Researcher: The starting design is a 67-residue minibinder against an ASCH domain-containing protein from Haloarcula.

The target sequence is: MEHTDSTMDSDPTDIKSLAISATDLVAAIEAAADGSETVLRVTPPFSGRMRARLHVVQPDDDDGPILIEPGSLLATDAPSYPTPDDTADELRDADDETYSVERHRTYHEQRLAEWRESLPDHVVDSTTLTDTEHDVTVSLLGP

The binder sequence is: NEEEEEEEEKAKELIFLKQLKKKAKLMKKLGFSEKEIEEIAKEAYEKAKKTGDFFLGLSLIDIMYGQ

This is the structural model for those sequences.
Amino acid sequence: MEHTDSTMDSDPTDIKSLAISATDLVAAIEAAADGSETVLRVTPPFSGRMRARLHVVQPDDDDGPILIEPGSLLATDAPSYPTPDDTADELRDADDETYSVERHRTYHEQRLAEWRESLPDHVVDSTTLTDTEHDVTVSLLGP
Amino acid sequence: NEEEEEEEEKAKELIFLKQLKKKAKLMKKLGFSEKEIEEIAKEAYEKAKKTGDFFLGLSLIDIMYGQ
């Protein structure tokens, strides 16, 4: 007979806020764009202030943690991740300059840096935890 | 803190290595030899480790090797 139930009570409604580093969020979006099964994970036991961390989905993952799709933390007007195909198209459409791999690398690096710098400004203030009606606030930890 | 930063770096590195294996399979389908793939992967990893920018490293492979 269990006299305390704290080890079995992993109730998501105990969570009031999620803290997420800007670099983890950016990395999760980048990984998802490259086809990786990557999420942000909140590990029980749950309390009012929880940290969501970058997690690579594994076949043997436990069912207890809460998984958050990284895109759900972005406002609808958030800038899209610039893929290599996107930046190639942008370079080819710009001002009649001839495409080359070297110019593509340079341009892509700049576009990626701009996207990374802008993305944290488009994080939501709150979100609803998956499969619940429970809202939590979202706080970015920087840098 | 330093412990949290090390954990984040490790996670990015694991994602990088997993994605690099996927790109290696694509390079094999494109006709690269196993030796060429190993050299490309090693150079990409060493550069990403030195700069800390693992995801740019993955995109650069796509740009340079035509995926």

How does it sit?

Modeller: All structures and binding changes here come from computation, not measurement. The binder leans mainly on helices 1 and 3. Helix 1 pairs E4 with target R51 and R53, rests I15 against target A31 and V56, and brings Q19 and K23 to target D34. In helix 3, F55 covers target A27, E30 and A31, while L56, S59, L60 and I63 line the target helix spanning H104 to L112.

Researcher: What happens with E4D and D53Q together?

Modeller: Binder E4 forms salt bridges with target R51 and R53, and binder D53, in a loop, forms one with target R116. This design is expected to be a far weaker binder, and it has no reliable placement. Shortening one acid and neutralizing the other may loosen two anchors at once. The template, meaning the best design so far, remains the starting sequence.

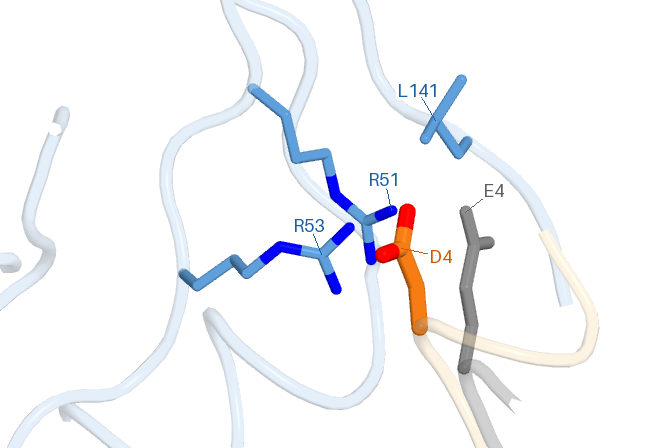
E4D is overlaid on the template's pose, with the old side chain gray, the new one orange, and target residues including R51 and R53 blue. Each close-up shows one of several predicted models, with close polar atoms joined by dashes; the text counts only contacts that most of the models share.

Researcher: And D53L with L58D?

Modeller: Binder D53 pairs with target R116, while L58 in helix 3 grazes target D34. The pair is predicted to be very harmful, leaving the binding mode uncertain. Leucine cannot keep the salt bridge, and the new aspartate may repel D34, so either could be responsible.

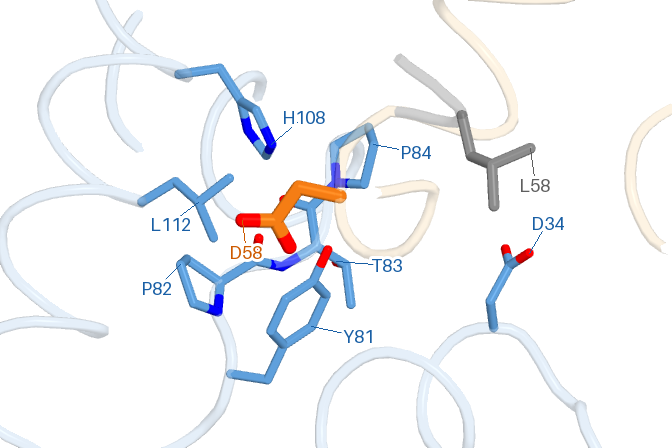
L58D is laid onto the template's pose near target D34, Y81 and P84.

Researcher: What about K23M and L60M?

Modeller: Binder K23 bridges to target D34, and binder L60 lies against target R105. These substitutions are predicted to destabilize the complex greatly. Neither methionine holds a lasting contact, and the binder shifts, gaining helix 1 contacts while its L56 leaves target L112. Lost charge pairing, altered packing or both could explain it.

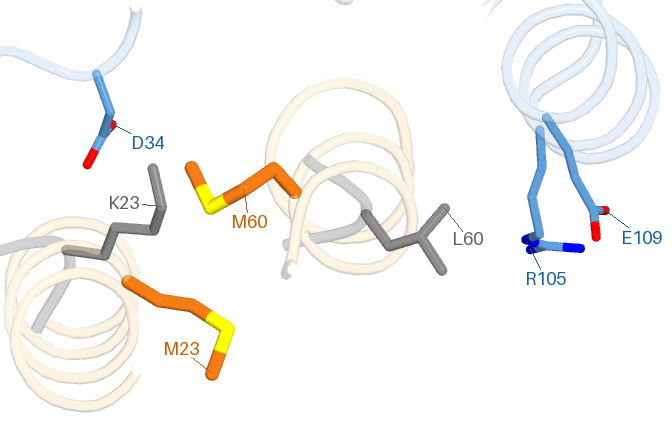
L60M and K23M appear with target D34, R105 and E109.

Researcher: How does I63T fare alone?

Modeller: Binder I63, in helix 3, nestles among target P84, H104, R105 and H108. Threonine is expected to reduce affinity sharply, and no dependable pose emerges. Smaller and more polar, it probably covers those rings and the arginine's hydrocarbon stem poorly.

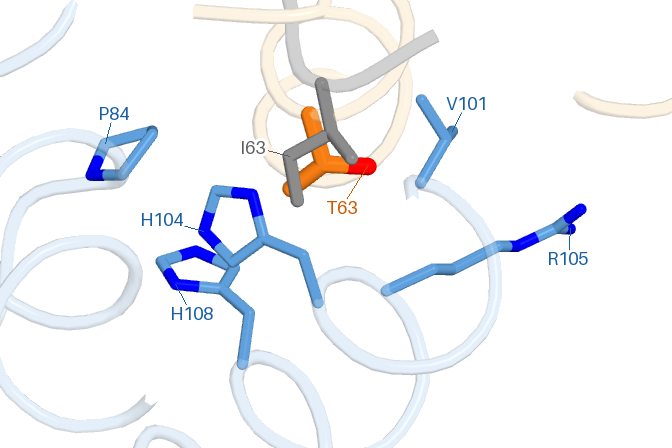
I63T is shown among target P84, H104, R105 and H108.

Researcher: What does Q19Y do?

Modeller: Binder Q19, in helix 1, rests against target D34. Tyrosine is predicted to impair binding severely. Its contacts cannot be assigned with confidence, but a rigid ring may suit this spot less than a flexible amide.

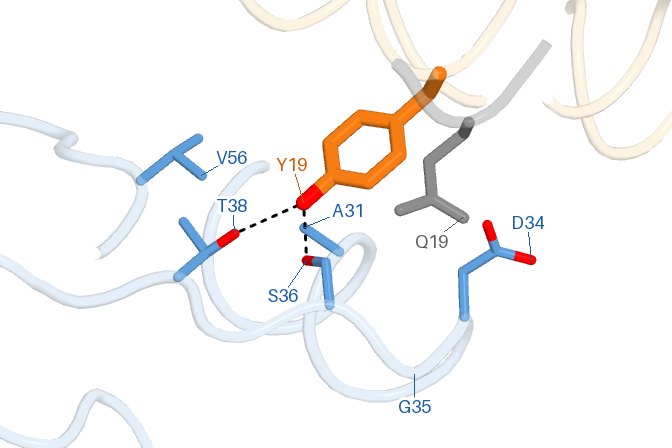
Q19Y is shown near target D34, G35 and S36.

Researcher: Suppose E4D comes with D53N?

Modeller: The old acids are again those pairing with target R51, R53 and R116. This design is expected to be a weaker binder, so the template stands. Binder D4 bridges only to R53, and binder N53 touches R116 without a charge pair. New salt bridges from helix 2 apparently fail to compensate. Every design that removes the charge of D53 has suffered, suggesting it matters, though none changes it alone.

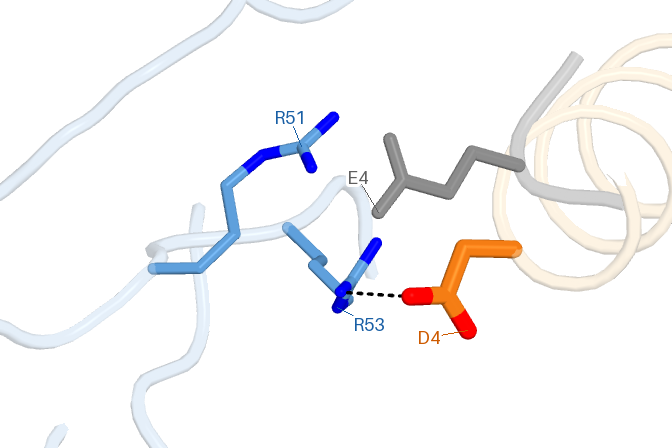
E4D appears beside target R51 and R53.

Researcher: What about E46K with S59A?

Modeller: Binder E46, in helix 2, has no lasting target contact, while S59 hydrogen-bonds to target Y81 and touches target H108. The pair is predicted to improve binding, and this becomes the template. K46 stays off the interface, and A59 only brushes target Y81, P84 and H108. Binder Q19 gains a hydrogen bond to the backbone of target D34, and binder L58 settles against that residue. Alanine may favor the helix and ease its fit, but the credit cannot be divided.

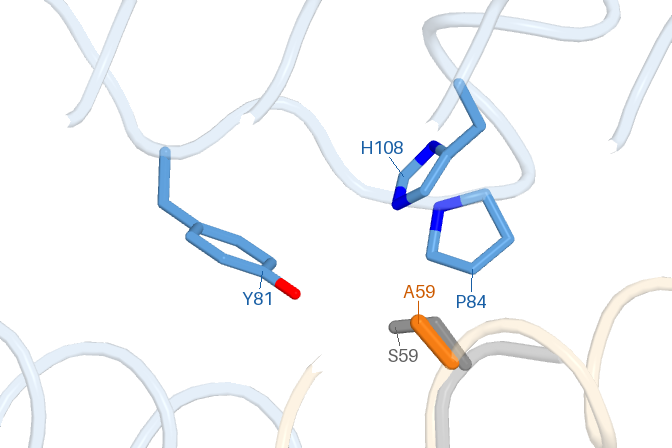
S59A is shown with target Y81, P84 and H108.

Researcher: On that template, what do Q19K and K22H do?

Modeller: Binder Q19 now hydrogen-bonds to both backbone and side chain of target D34 and touches target S36, while K22 skims target G35. The substitutions are predicted to be harmful and are dropped. K19 keeps the backbone bond and forms a salt bridge with D34, but binder K23 loses its own, and H22 finds no steady partner. The two lysines may compete for one acid.

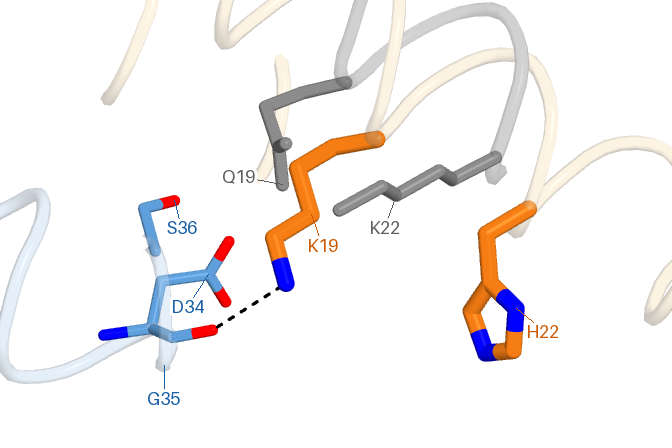
Q19K and K22H appear by target D34, G35 and S36.

Researcher: And Y45E?

Modeller: Binder Y45, in helix 2, makes no persistent contact with the target. Glutamate is predicted to destabilize the complex greatly. It has no steady contact either, and helix 1 actually gains some, so the interface does not explain the result. Perhaps tyrosine supports the binder's own fold.

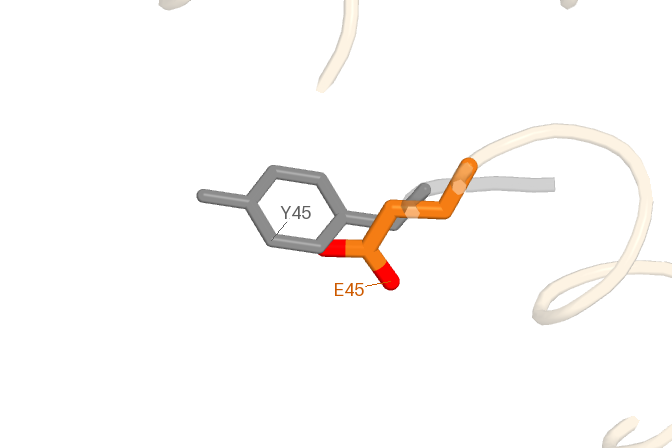
Y45E is shown with no target residue close enough to draw.

Researcher: What if Q19Y is combined with M64D?

Modeller: Binder Q19 has its hydrogen bonds to target D34, and M64 in helix 3 lightly touches target R105. The combination is expected to reduce affinity and is not kept. D64 gains a salt bridge with R105, but Y19 merely leans on D34. Losing the amide's hydrogen bonds plausibly outweighs the gain.

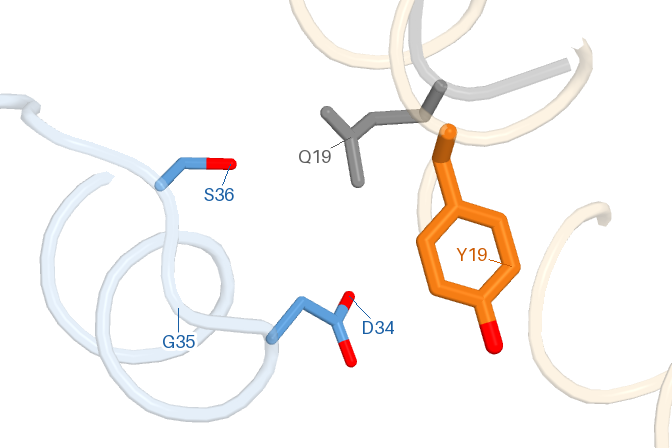
Q19Y appears alongside target D34, G35 and S36.

Researcher: What does E4D do by itself?

Modeller: In this template, binder E4 bridges only to target R53. Aspartate is expected to enhance affinity, and it joins the template. D4 engages both target R51 and R53, while binder A11 and I15 gain packing against target L54 and A31, respectively. The shorter acid may seat helix 1 better. That points suspicion at the D53 substitutions in the earlier pairs, although their template was different.

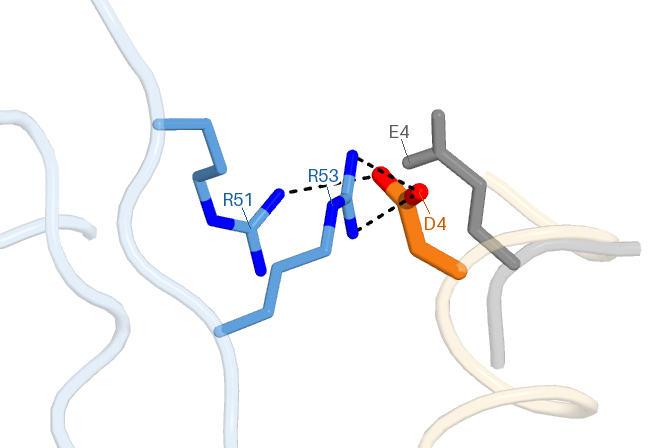
E4D is drawn with target R51 and R53.

Researcher: How about E39K?

Modeller: Binder E39, in helix 2, has no regular partner on the target. The charge reversal is predicted to be harmless but no real help, so the template keeps glutamate. Lysine also stays clear of the target, which probably explains the indifference.

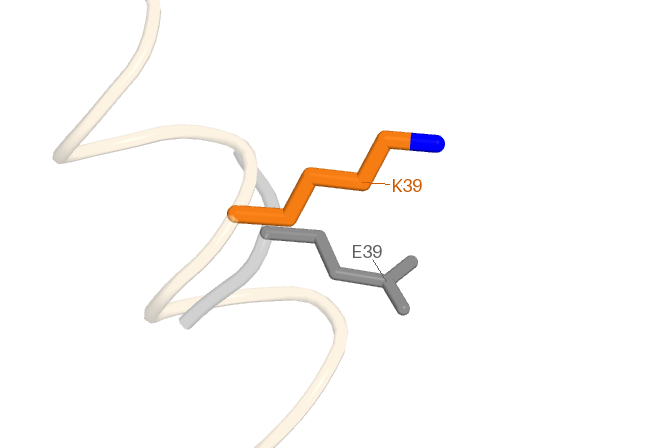
E39K is shown without target residues, none being near enough.

Researcher: What comes of L56P and D62E?

Modeller: In helix 3, L56 lies against target E109 and L112, and D62 touches target P84 near the like-charged target D34. The pair is predicted to impair binding severely, with no trustworthy pose. Proline lacks a backbone amide hydrogen and could distort the helix, though D62E may contribute too.

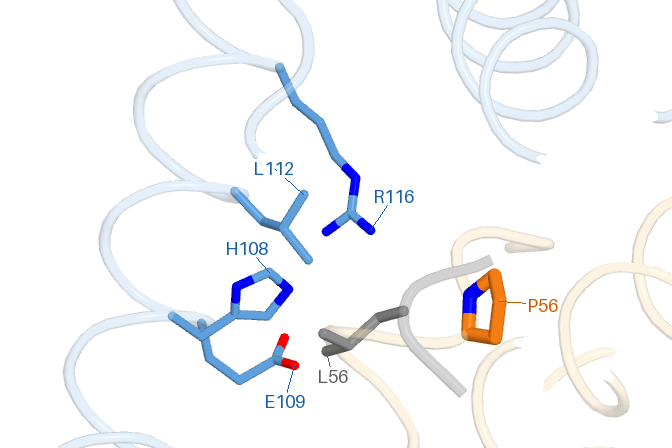
L56P is shown near target E109, L112 and R116.

Researcher: And K12W with I63R?

Modeller: Binder K12, in helix 1, touches target L54, and I63 occupies its niche among target P84, H104, R105 and H108. A much weaker binder is expected, and its placement is unresolved. Arginine would bring positive charge beside R105, and I63T already suggests a preference for hydrophobic bulk there. The tryptophan's share is unknown.

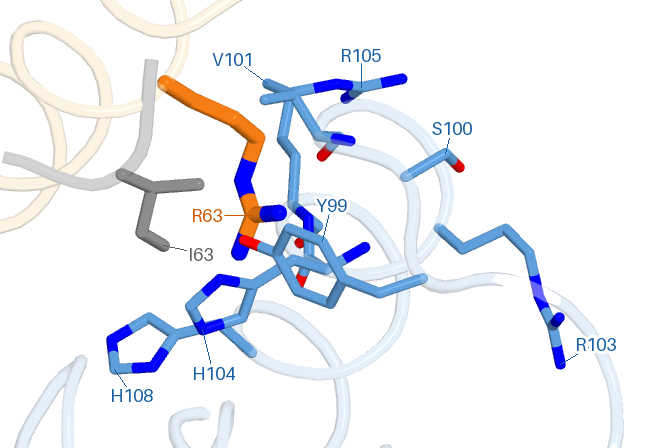
I63R is overlaid on the template's pose near target H104, R105 and H108.

Researcher: What about L56D alone?

Modeller: This replaces the binder leucine resting on target E109 and L112. It is predicted to be very harmful, and no clear bound arrangement remains. Aspartate probably forfeits nonpolar packing while repelling E109. The template keeps L56.

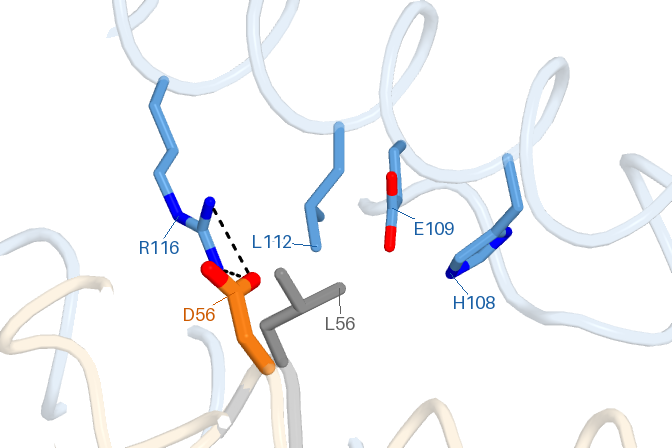
L56D appears with target H108, E109 and L112.

Researcher: What does E8L do?

Modeller: Binder E8, in helix 1, sits against target D24, acid beside acid. Leucine is predicted to stabilize the complex and is carried forward. It fits against target T23, D24 and L54, and binder D4 adds a backbone hydrogen bond with target R53. The likely benefit is trading repulsion for nonpolar contact.

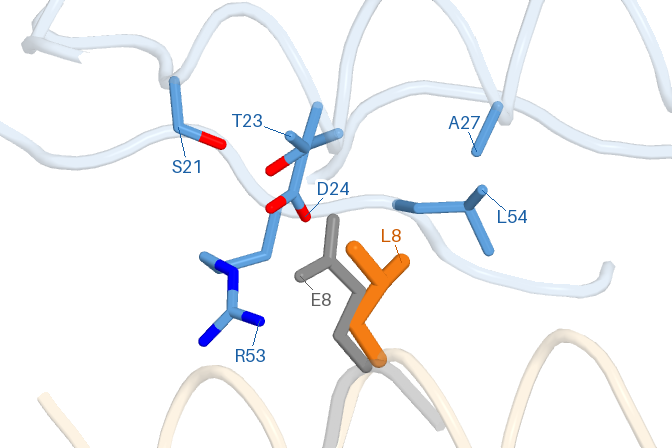
E8L is shown among target T23, D24 and L54.

Researcher: How do K12E and F55W fare?

Modeller: Binder K12 now just grazes target A27, while F55 covers target A27, E30 and A31. These substitutions are expected to reduce affinity greatly, so the template stands. No convincing pose is found. Tryptophan may be too large for that patch, but the charge reversal could also matter.

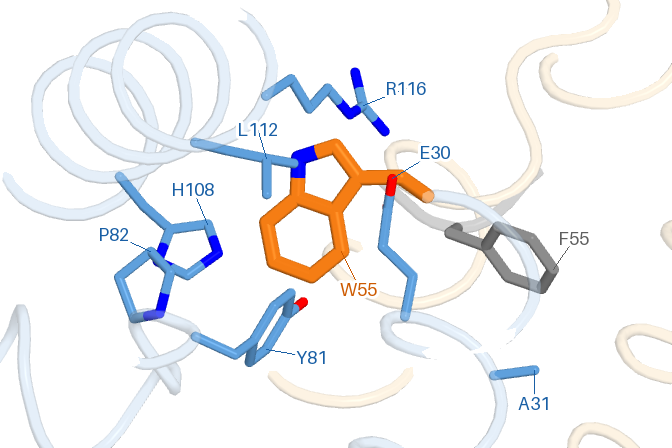
F55W is laid onto the template's pose near target E30, A31 and Y81.

Researcher: Which design is best overall?

Modeller: The one carrying E4D, E8L, E46K and S59A. It is expected to be a far stronger binder than the start, and its interface is modelled with confidence.

Its sequence is: NEEDEEELEKAKELIFLKQLKKKAKLMKKLGFSEKEIEEIAKEAYKKAKKTGDFFLGLALIDIMYGQ

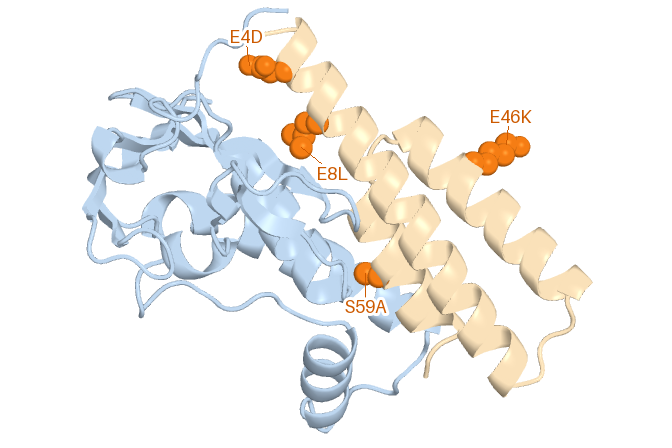
The whole final complex has the target in pale blue, the binder in pale orange, and side chains that differ from the start as orange spheres.

Researcher: So what does this target want from a binder?

Modeller: The predictions favor two helices with hydrophobic faces, edged by polar anchors. On helix 1, that means leucine at 8 against target T23, D24 and L54, with I15 retained against target A31 and V56. On helix 3, it means F55, L56, L60 and I63, with the clearest evidence for L56 and I63. A small alanine fits at 59, though its predicted benefit is shared with E46K.

Around that core, they favor a short acid at binder position 4 for target R51 and R53, glutamine at 19 and probably lysine at 23 for target D34, and probably an acid at 53 for target R116. They argue against an acid facing target D24 or E109, polar or charged replacements for I63, and tyrosine at 19. Proline at 56 and tryptophan at 55 are suspect, though neither appears alone. Positions off the interface need care too: E39K is predicted to be harmless, yet Y45E very harmful.